Student: An arginine stands out on a strand of the target, beside a surface rich in leucines. The target is a YheO-like domain-containing protein from Gammaproteobacteria, possibly just one domain of it, and the binder is an 84-residue minibinder.

Target: MDLLDQRPFDQTDFDILKSYEAVVDGLAMLIGSHCEIVLHSLQDLKCSAIRIANGEHTGRKIGSPITDLALRMLHDMTGADSSVSKCYFTRAKSGVLMKSLTIAIRNREQRVIGLLCINMNLDVPFSQIMSTFVPPETPDVGSSVNFASSVEDLVTQTLELESPSKK

Starting binder: SMEEKKEKIRRLKKLIRDAIEELQKHAEDEEVRNGIELLEKNLEFLEKRTAEQISLNQIDAVIIMVRYVFEKFPEELKEVLENN

Backbone model:
């Protein structure tokens, strides 16, 4: 019976989903702890979350239920070829305001094999959000915090690093 | 194609109607009632729109939610799935 697309996932499906795990980790690291990111596999809809970053914000240990995400697909991903929802807003049971976005993950045959959900907690103190933008302290002048734009710039910056400073 | 899309929607509506009818036999269970409610929302969505008004993403979303109910009540809905 093909109507519900219950075919088992193949290795390509697993490889595609696996490739998104680093994206989950990387985006969570870049944006900060106020941003929950959940990767869902549609292989087993009763246990869909396979990667979670910063999962404490929804009051759920495993992120949003898959049926809530499918409802967002139904109402917020109305464009014919869009795999990305518009941003939408929700309130968790705790009253926390969240800004969210859902991404459909498809294989080559255009089967939806996963959903990636990004939830940004809007009730965190602004100072907490801003702390993610502050670069760490760096050693004085001997360490380049600026990216070199050419080999010549890199050589100049390296010679400055040979000044008496920490390695 | 539009014809394949129309047929898929028609088959989904029939599947959903049959599933609701079967699950009503077990409506004393709160989780079954929740499943029926989810199916009814999806059926209403499909019935209020022509095939041209329903995107492929919306069809996929309906399929995900209907699959969820079938995976939650596999024994109750086994024959419904087999007959569709």
């Amino acid at each position: 019976m093909d109507l519900l697309d219950q075919r088992p996932f193949d290795q390509t499906d697993f490889d595609i989903l696996k490739s998104y795990e680093a994206v989950v980790d990387g985006l969570a690291m870049l944006i900060g702890s106020h941003c929950e990111i959940v990767l869902h596999s549609l292989q087993d809809l009763k246990c869909s979350a396979i990667r979670i970053a910063n999962g404490e914000h929804t009051g759920r240990k495993i992120g949003s239920p898959i049926t809530d995400l499918a409802l967002r697909m139904l109402h917020d991903m109305t464009g014919a070829d869009s795999s990305v929802s518009k941003c939408y807003f929700t309130r968790a049971k705790s009253g926390v305001l969240m800004k969210s976005l859902t991404i459909a993950i498809r294989n080559r045959e255009q089967r939806v094999i996963g959903l990636l959900c990004i939830n940004m907690n809007l009730d965190v103190p602004f100072s907490q959000i801003m702390s993610t933008f502050v670069p760490p302290e760096t050693p004085d002048v001997g360490s380049s915090v600026n990216f070199a734009s050419s080999v010549e710039d890199l050589v100049t910056q390296t010679l400055e690093l040979e000044s008496p400073s920490k390695k | 194609s539009m014809e394949e899309k129309k047929e898929k929607i028609r088959r989904l509506k029939k599947l959903i109607r049959d599933a609701i009818e079967e699950l009503q036999k077990h409506a004393e269970d709160e989780e079954v009632r929740n499943g029926i409610e989810l199916l009814e929302k999806n059926l209403e969505f499909l019935e209020k729109r022509t095939a041209e008004q329903i995107s492929l993403n919306q069809i996929d979303a309906v399929i995900i939610m209907v699959r969820y109910v079938f995976e939650k009540f596999p024994e109750e809905l086994k024959e419904v799935l087999e007959n569709n």

Tutor: That is the target's Arg106, and the starting binder lies across the site mainly through its third helix. All structures and outcomes here are computed predictions, untested by experiment. Each trial is compared with the current lead, initially the starting binder.

Student: The binder's Met65, on helix 3, rests against the target's Ala70, Leu71 and Leu74. What does M65W do to the interaction?

Tutor: It is predicted to loosen it. Tryptophan touches the target's Leu71 and His75, but the binder shifts, and its Phe45 leaves the target's Leu74. The rigid ring probably fits less well than flexible methionine.

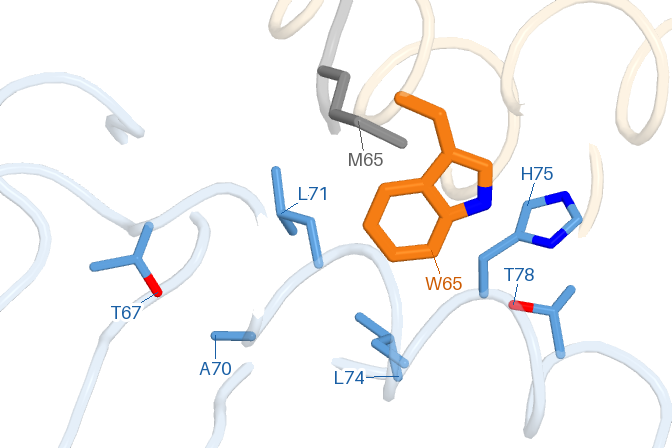
M65W with the target's Leu71, Leu74 and His75; close-ups show the old side chain in gray, the new in orange and target residues in blue. Each close-up shows one of several predicted models, with close polar atoms joined by dashes; the text counts only contacts that most of the models share.

Student: On the same helix, Tyr68 contacts the target's Leu45, Ile66 and Thr67. How does Y68F change affinity?

Tutor: The prediction is that it lowers it. Phenylalanine keeps the target's Leu45 and Ile66 but loses Thr67, suggesting that the hydroxyl suits this polar edge.

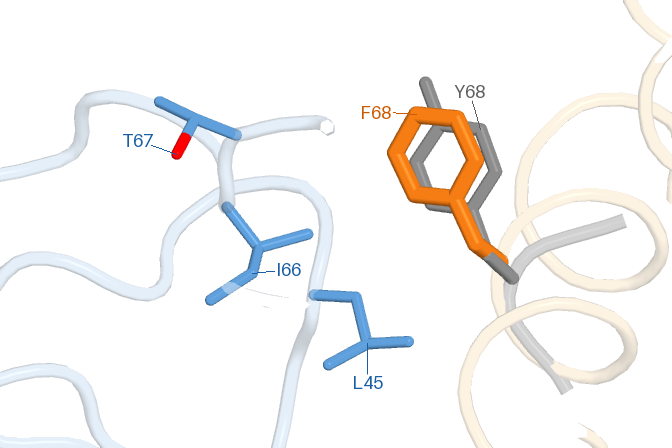
Y68F with the target's Leu45, Ile66 and Thr67.

Student: Arg11, on the binder's first helix, leans on the target's Leu3. What does R11K do to binding?

Tutor: Nothing notable; predicted binding holds steady. Lysine meets the same leucine, so either long carbon stem seems to serve. The current lead stays as it is.

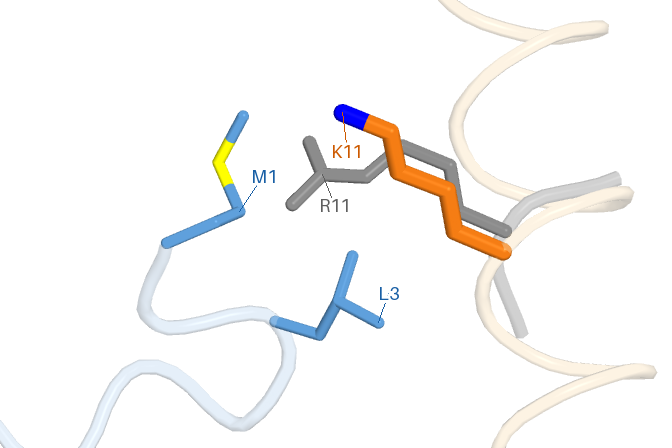
R11K with the target's Met1 and Leu3.

Student: Leu81, on binder helix 4, only grazes the target's Leu4 and Gln6. Can I order L81I without worrying about losing binding?

Tutor: Yes, binding is expected to hold, though the change is not kept. Isoleucine makes no lasting contact with the target, and there was apparently little to lose.

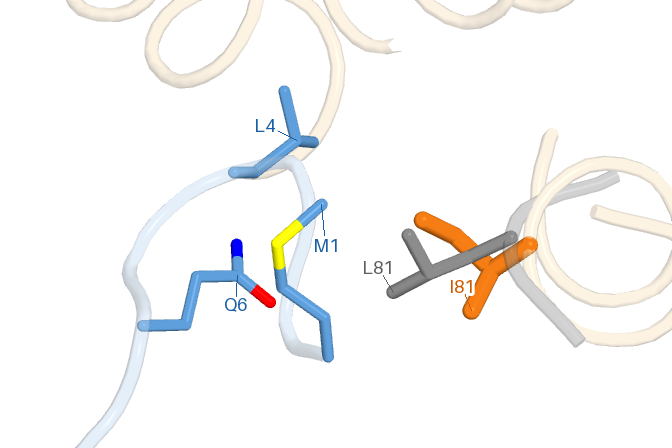
L81I with the target's Met1, Leu4 and Gln6.

Student: Ile64, on helix 3, nestles among the target's Leu42, Ala70 and Met73. With I64N in the binder, would the complex be more or less stable?

Tutor: Less stable, as modelled. Asparagine merely brushes the target, the pose moves, and the binder's Gln58 loses its hydrogen bond to the backbone of the target's Leu74. A polar amide is probably a poor match for this greasy patch.

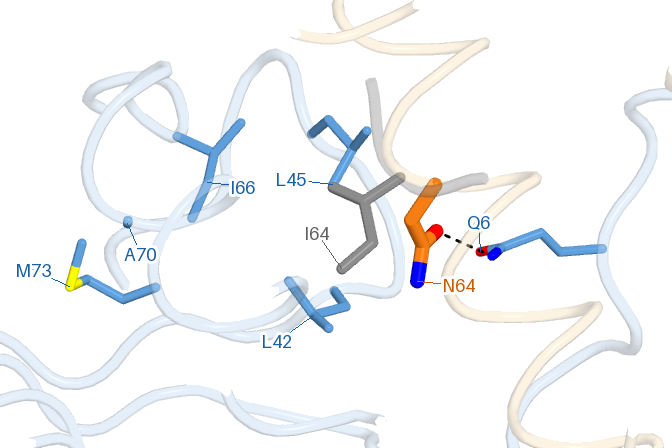
I64N with the target's Leu42, Ala70 and Met73.

Student: Phe70, also on helix 3, covers the target's Leu4. What does F70R do to the interaction?

Tutor: It loosens the predicted interaction. Arginine hydrogen-bonds to the target's Gln6 but gives up Leu4, and the binder's Ile64 and Met65 lose the target's Ala70. An exposed hydrogen bond likely cannot repay the lost hydrophobic contact.

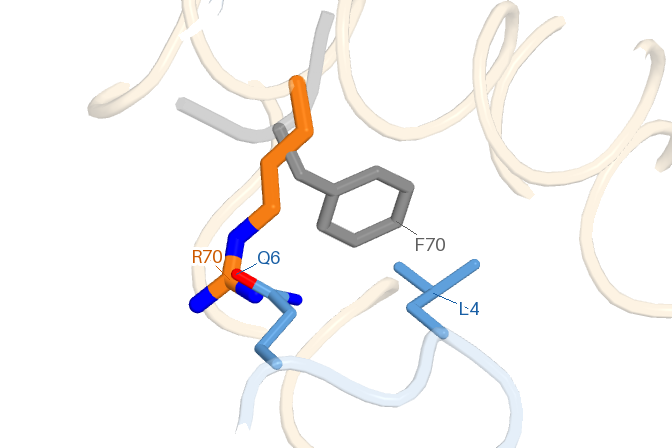
F70R with the target's Leu4 and Gln6.

Student: Lys72, on binder helix 3, has no consistent partner on the target. How does K72R change affinity?

Tutor: Computed affinity is about the same, so lysine stays. Arginine keeps the positive charge and likewise finds no steady partner.

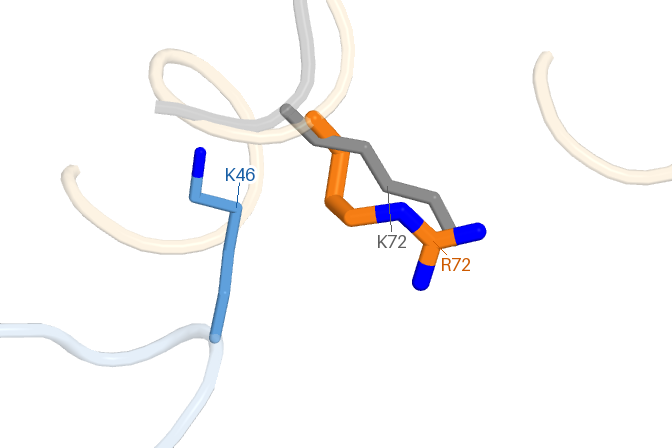
K72R with the target's Lys46.

Student: Asp60, on helix 3, forms a salt bridge with the target's Arg106 and touches its Val112. What does D60Y do to binding?

Tutor: It weakens predicted binding severely. The variant cannot be placed on the target with confidence, so its contacts are unknown. Losing the charge pair, adding a bulky ring, or both could be responsible.

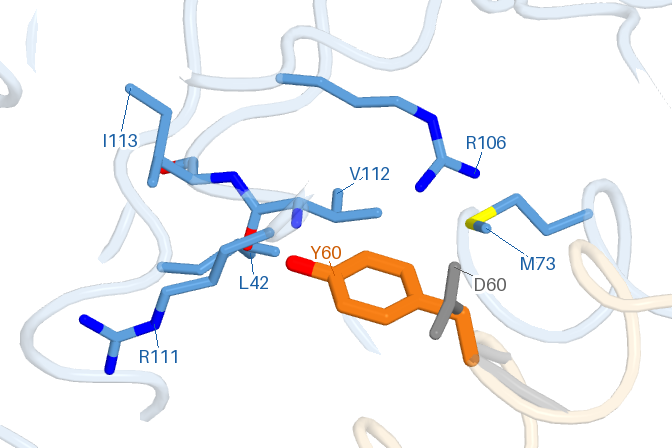
D60Y, laid onto the earlier design's pose, with the target's Arg106 and Val112.

Student: The binder's Phe45, on helix 2, sits against the target's Leu74. Can I order F45K without risking binding?

Tutor: No, binding is expected to drop sharply. Lysine lies against the target's His75 instead, and the binder's Gln58 also loses its hold on the target's Leu74. The ring probably supports a hydrophobic cluster that a charged chain cannot maintain.

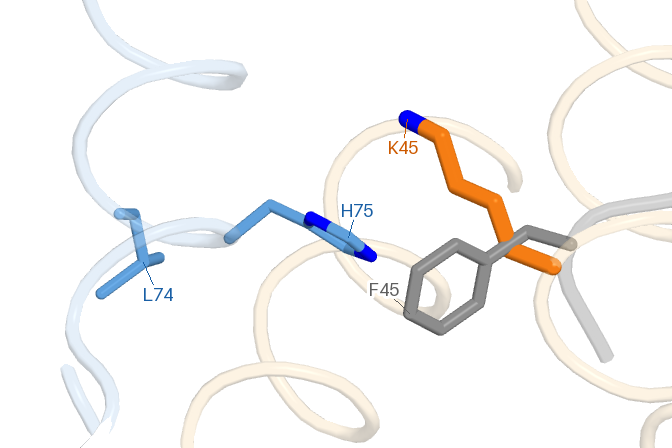
F45K with the target's Leu74 and His75.

Student: Back to the binder's Lys72, with no steady target contact. Would K72H make the complex more or less stable?

Tutor: Less stable, by the prediction, even though histidine gains a contact with the target's Lys46. The contacts don't explain that. Since arginine is tolerated, length or positive charge may matter here.

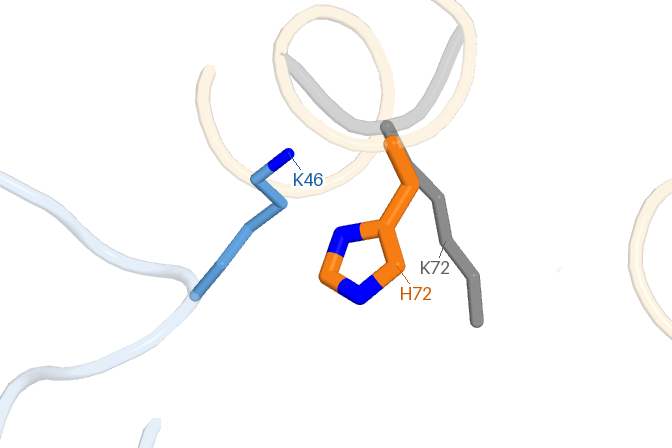
K72H with the target's Lys46.

Student: Lys41, on binder helix 2, also makes no lasting contact with the target. What does K41L do to the interaction?

Tutor: It tightens the modelled interaction, and this variant becomes the current lead. Leucine lies against the target's Arg72 and His75, and the binder settles into a new pose. Its Glu37 forms a salt bridge with the target's Arg72, its Leu38 meets the target's Leu71, and its Phe45 moves from the target's Leu74 to Thr78. Replacing a positive charge near that arginine with a hydrophobic side chain plausibly lets helix 2 come closer.

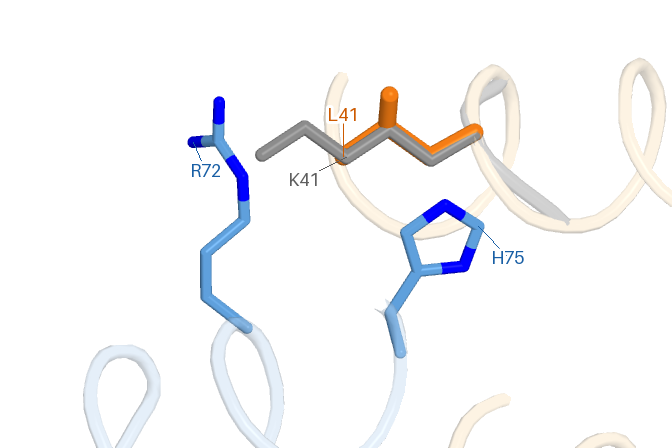
K41L, with the old binder laid onto the new pose, beside the target's Arg72 and His75.

Student: In this new lead, Ile63 on helix 3 touches the target's Leu4. How does I63V change affinity?

Tutor: It leaves predicted affinity essentially unchanged and is not carried forward. Valine still reaches that leucine, so the extra carbon seems dispensable.

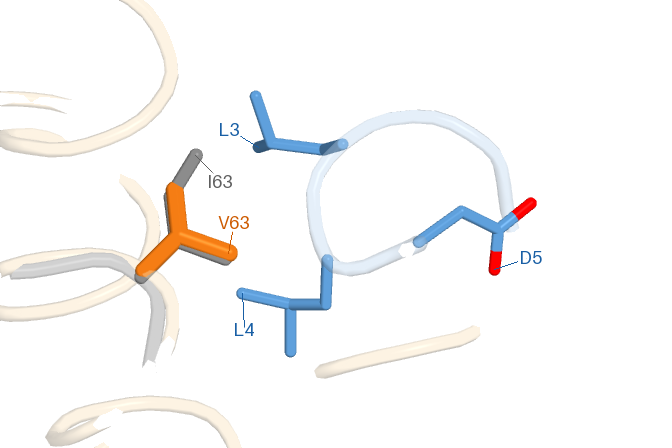
I63V with the target's Leu3, Leu4 and Asp5.

Student: Lys8, on binder helix 1, just skims the target's Leu3. What does K8H do to binding?

Tutor: Nothing notable in the prediction, and lysine remains. Histidine hydrogen-bonds to the backbone of that leucine, but at such an exposed edge the bond may simply replace one with water.

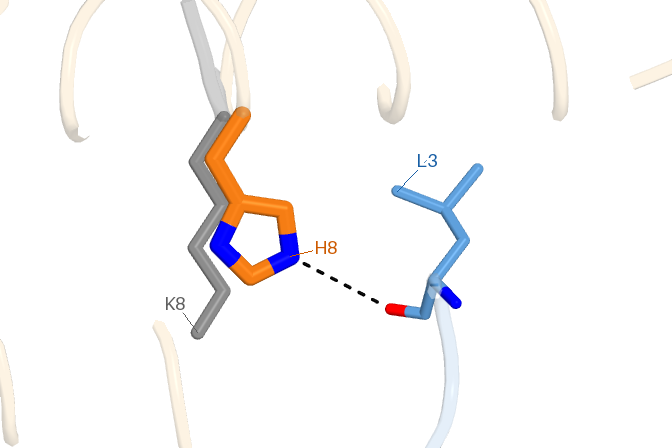
K8H with the target's Leu3.

Student: Glu71, on helix 3 of the current lead, lies against the target's Lys46. Can I order E71Q and keep binding?

Tutor: No, a large loss of binding is predicted. Glutamine contacts the target's Leu45 instead, and the pose shifts. The binder's Leu41 leaves the target's Arg72 and His75, and the salt bridge from the binder's Glu37 goes too. The two side chains are similar in size, so attraction between glutamate and the target's lysine may help hold the pose.

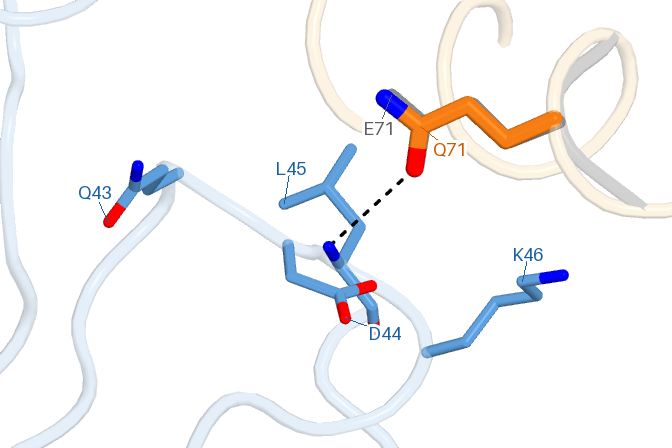
E71Q, with the old binder laid onto the new pose, beside the target's Leu45 and Lys46.

Student: Ala61, on helix 3, now touches the target's Thr78. Would A61E make the complex more or less stable?

Tutor: More stable, as computed, and the change joins the current lead. Glutamate keeps the contact with the target's Thr78, adds a hydrogen bond to it, reaches Val112 and forms a salt bridge with Arg106. Its length and charge appear to suit partners that alanine cannot reach.

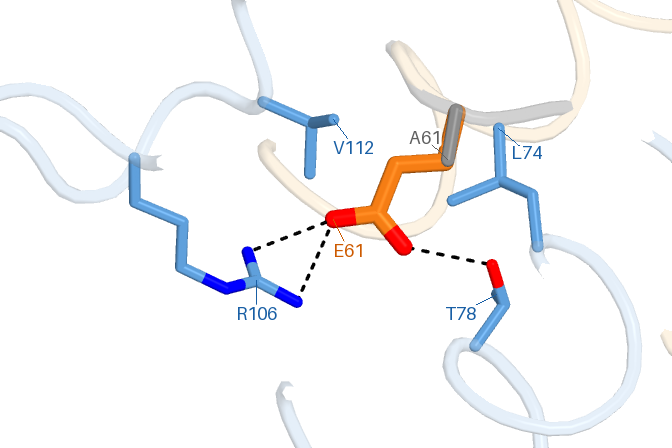
A61E with the target's Thr78, Arg106 and Val112.

Student: Which design comes out best overall?

Tutor: The one carrying K41L/A61E. It is predicted to bind far better than the starting binder, with a confidently modelled interface.

Final binder: SMEEKKEKIRRLKKLIRDAIEELQKHAEDEEVRNGIELLELNLEFLEKRTAEQISLNQIDEVIIMVRYVFEKFPEELKEVLENN

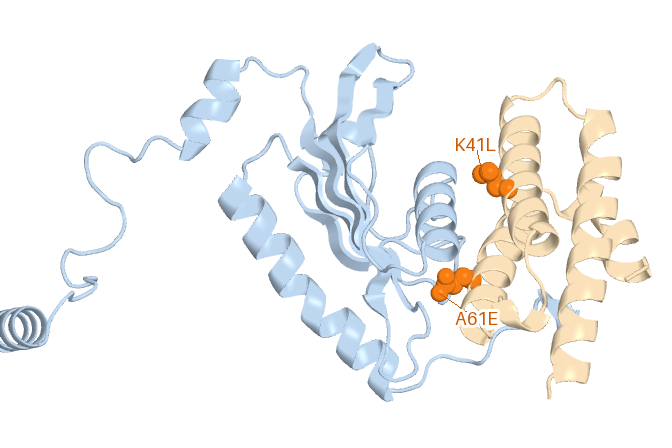
The final complex, with the target in pale blue, the binder in pale orange and the side chains that differ from the start as orange spheres.

Student: So what does this target want from a binder?

Tutor: The predictions favor a hydrophobic center with well-matched charges around it. On the binder, that means leucine at 41 and phenylalanine at 45 along the target helix bearing His75 and Thr78, flexible methionine at 65 over the target's Leu71 and Leu74, isoleucine at 64, and phenylalanine at 70 on the target's Leu4. Binder position 68 prefers tyrosine, which in the final design hydrogen-bonds to the target's Asp68.

They also favor acids facing the target's basic residues: the binder's Glu61 at Arg106, Glu71 at Lys46 and, though never varied, Glu37 at Arg72. The binder's Asp60 is the partner of Arg106 in the starting pose, while Glu61 has that role in the final one. Binder position 72 does better with lysine or arginine than histidine, and its lysine ends up paired with the target's Asp68.

Binder positions 8, 11, 63 and 81 tolerate the substitutions tried. The predictions argue against polar or charged replacements at 45, 64 and 70, bulky rings at 60 and 65, and removing the negative charge at 71.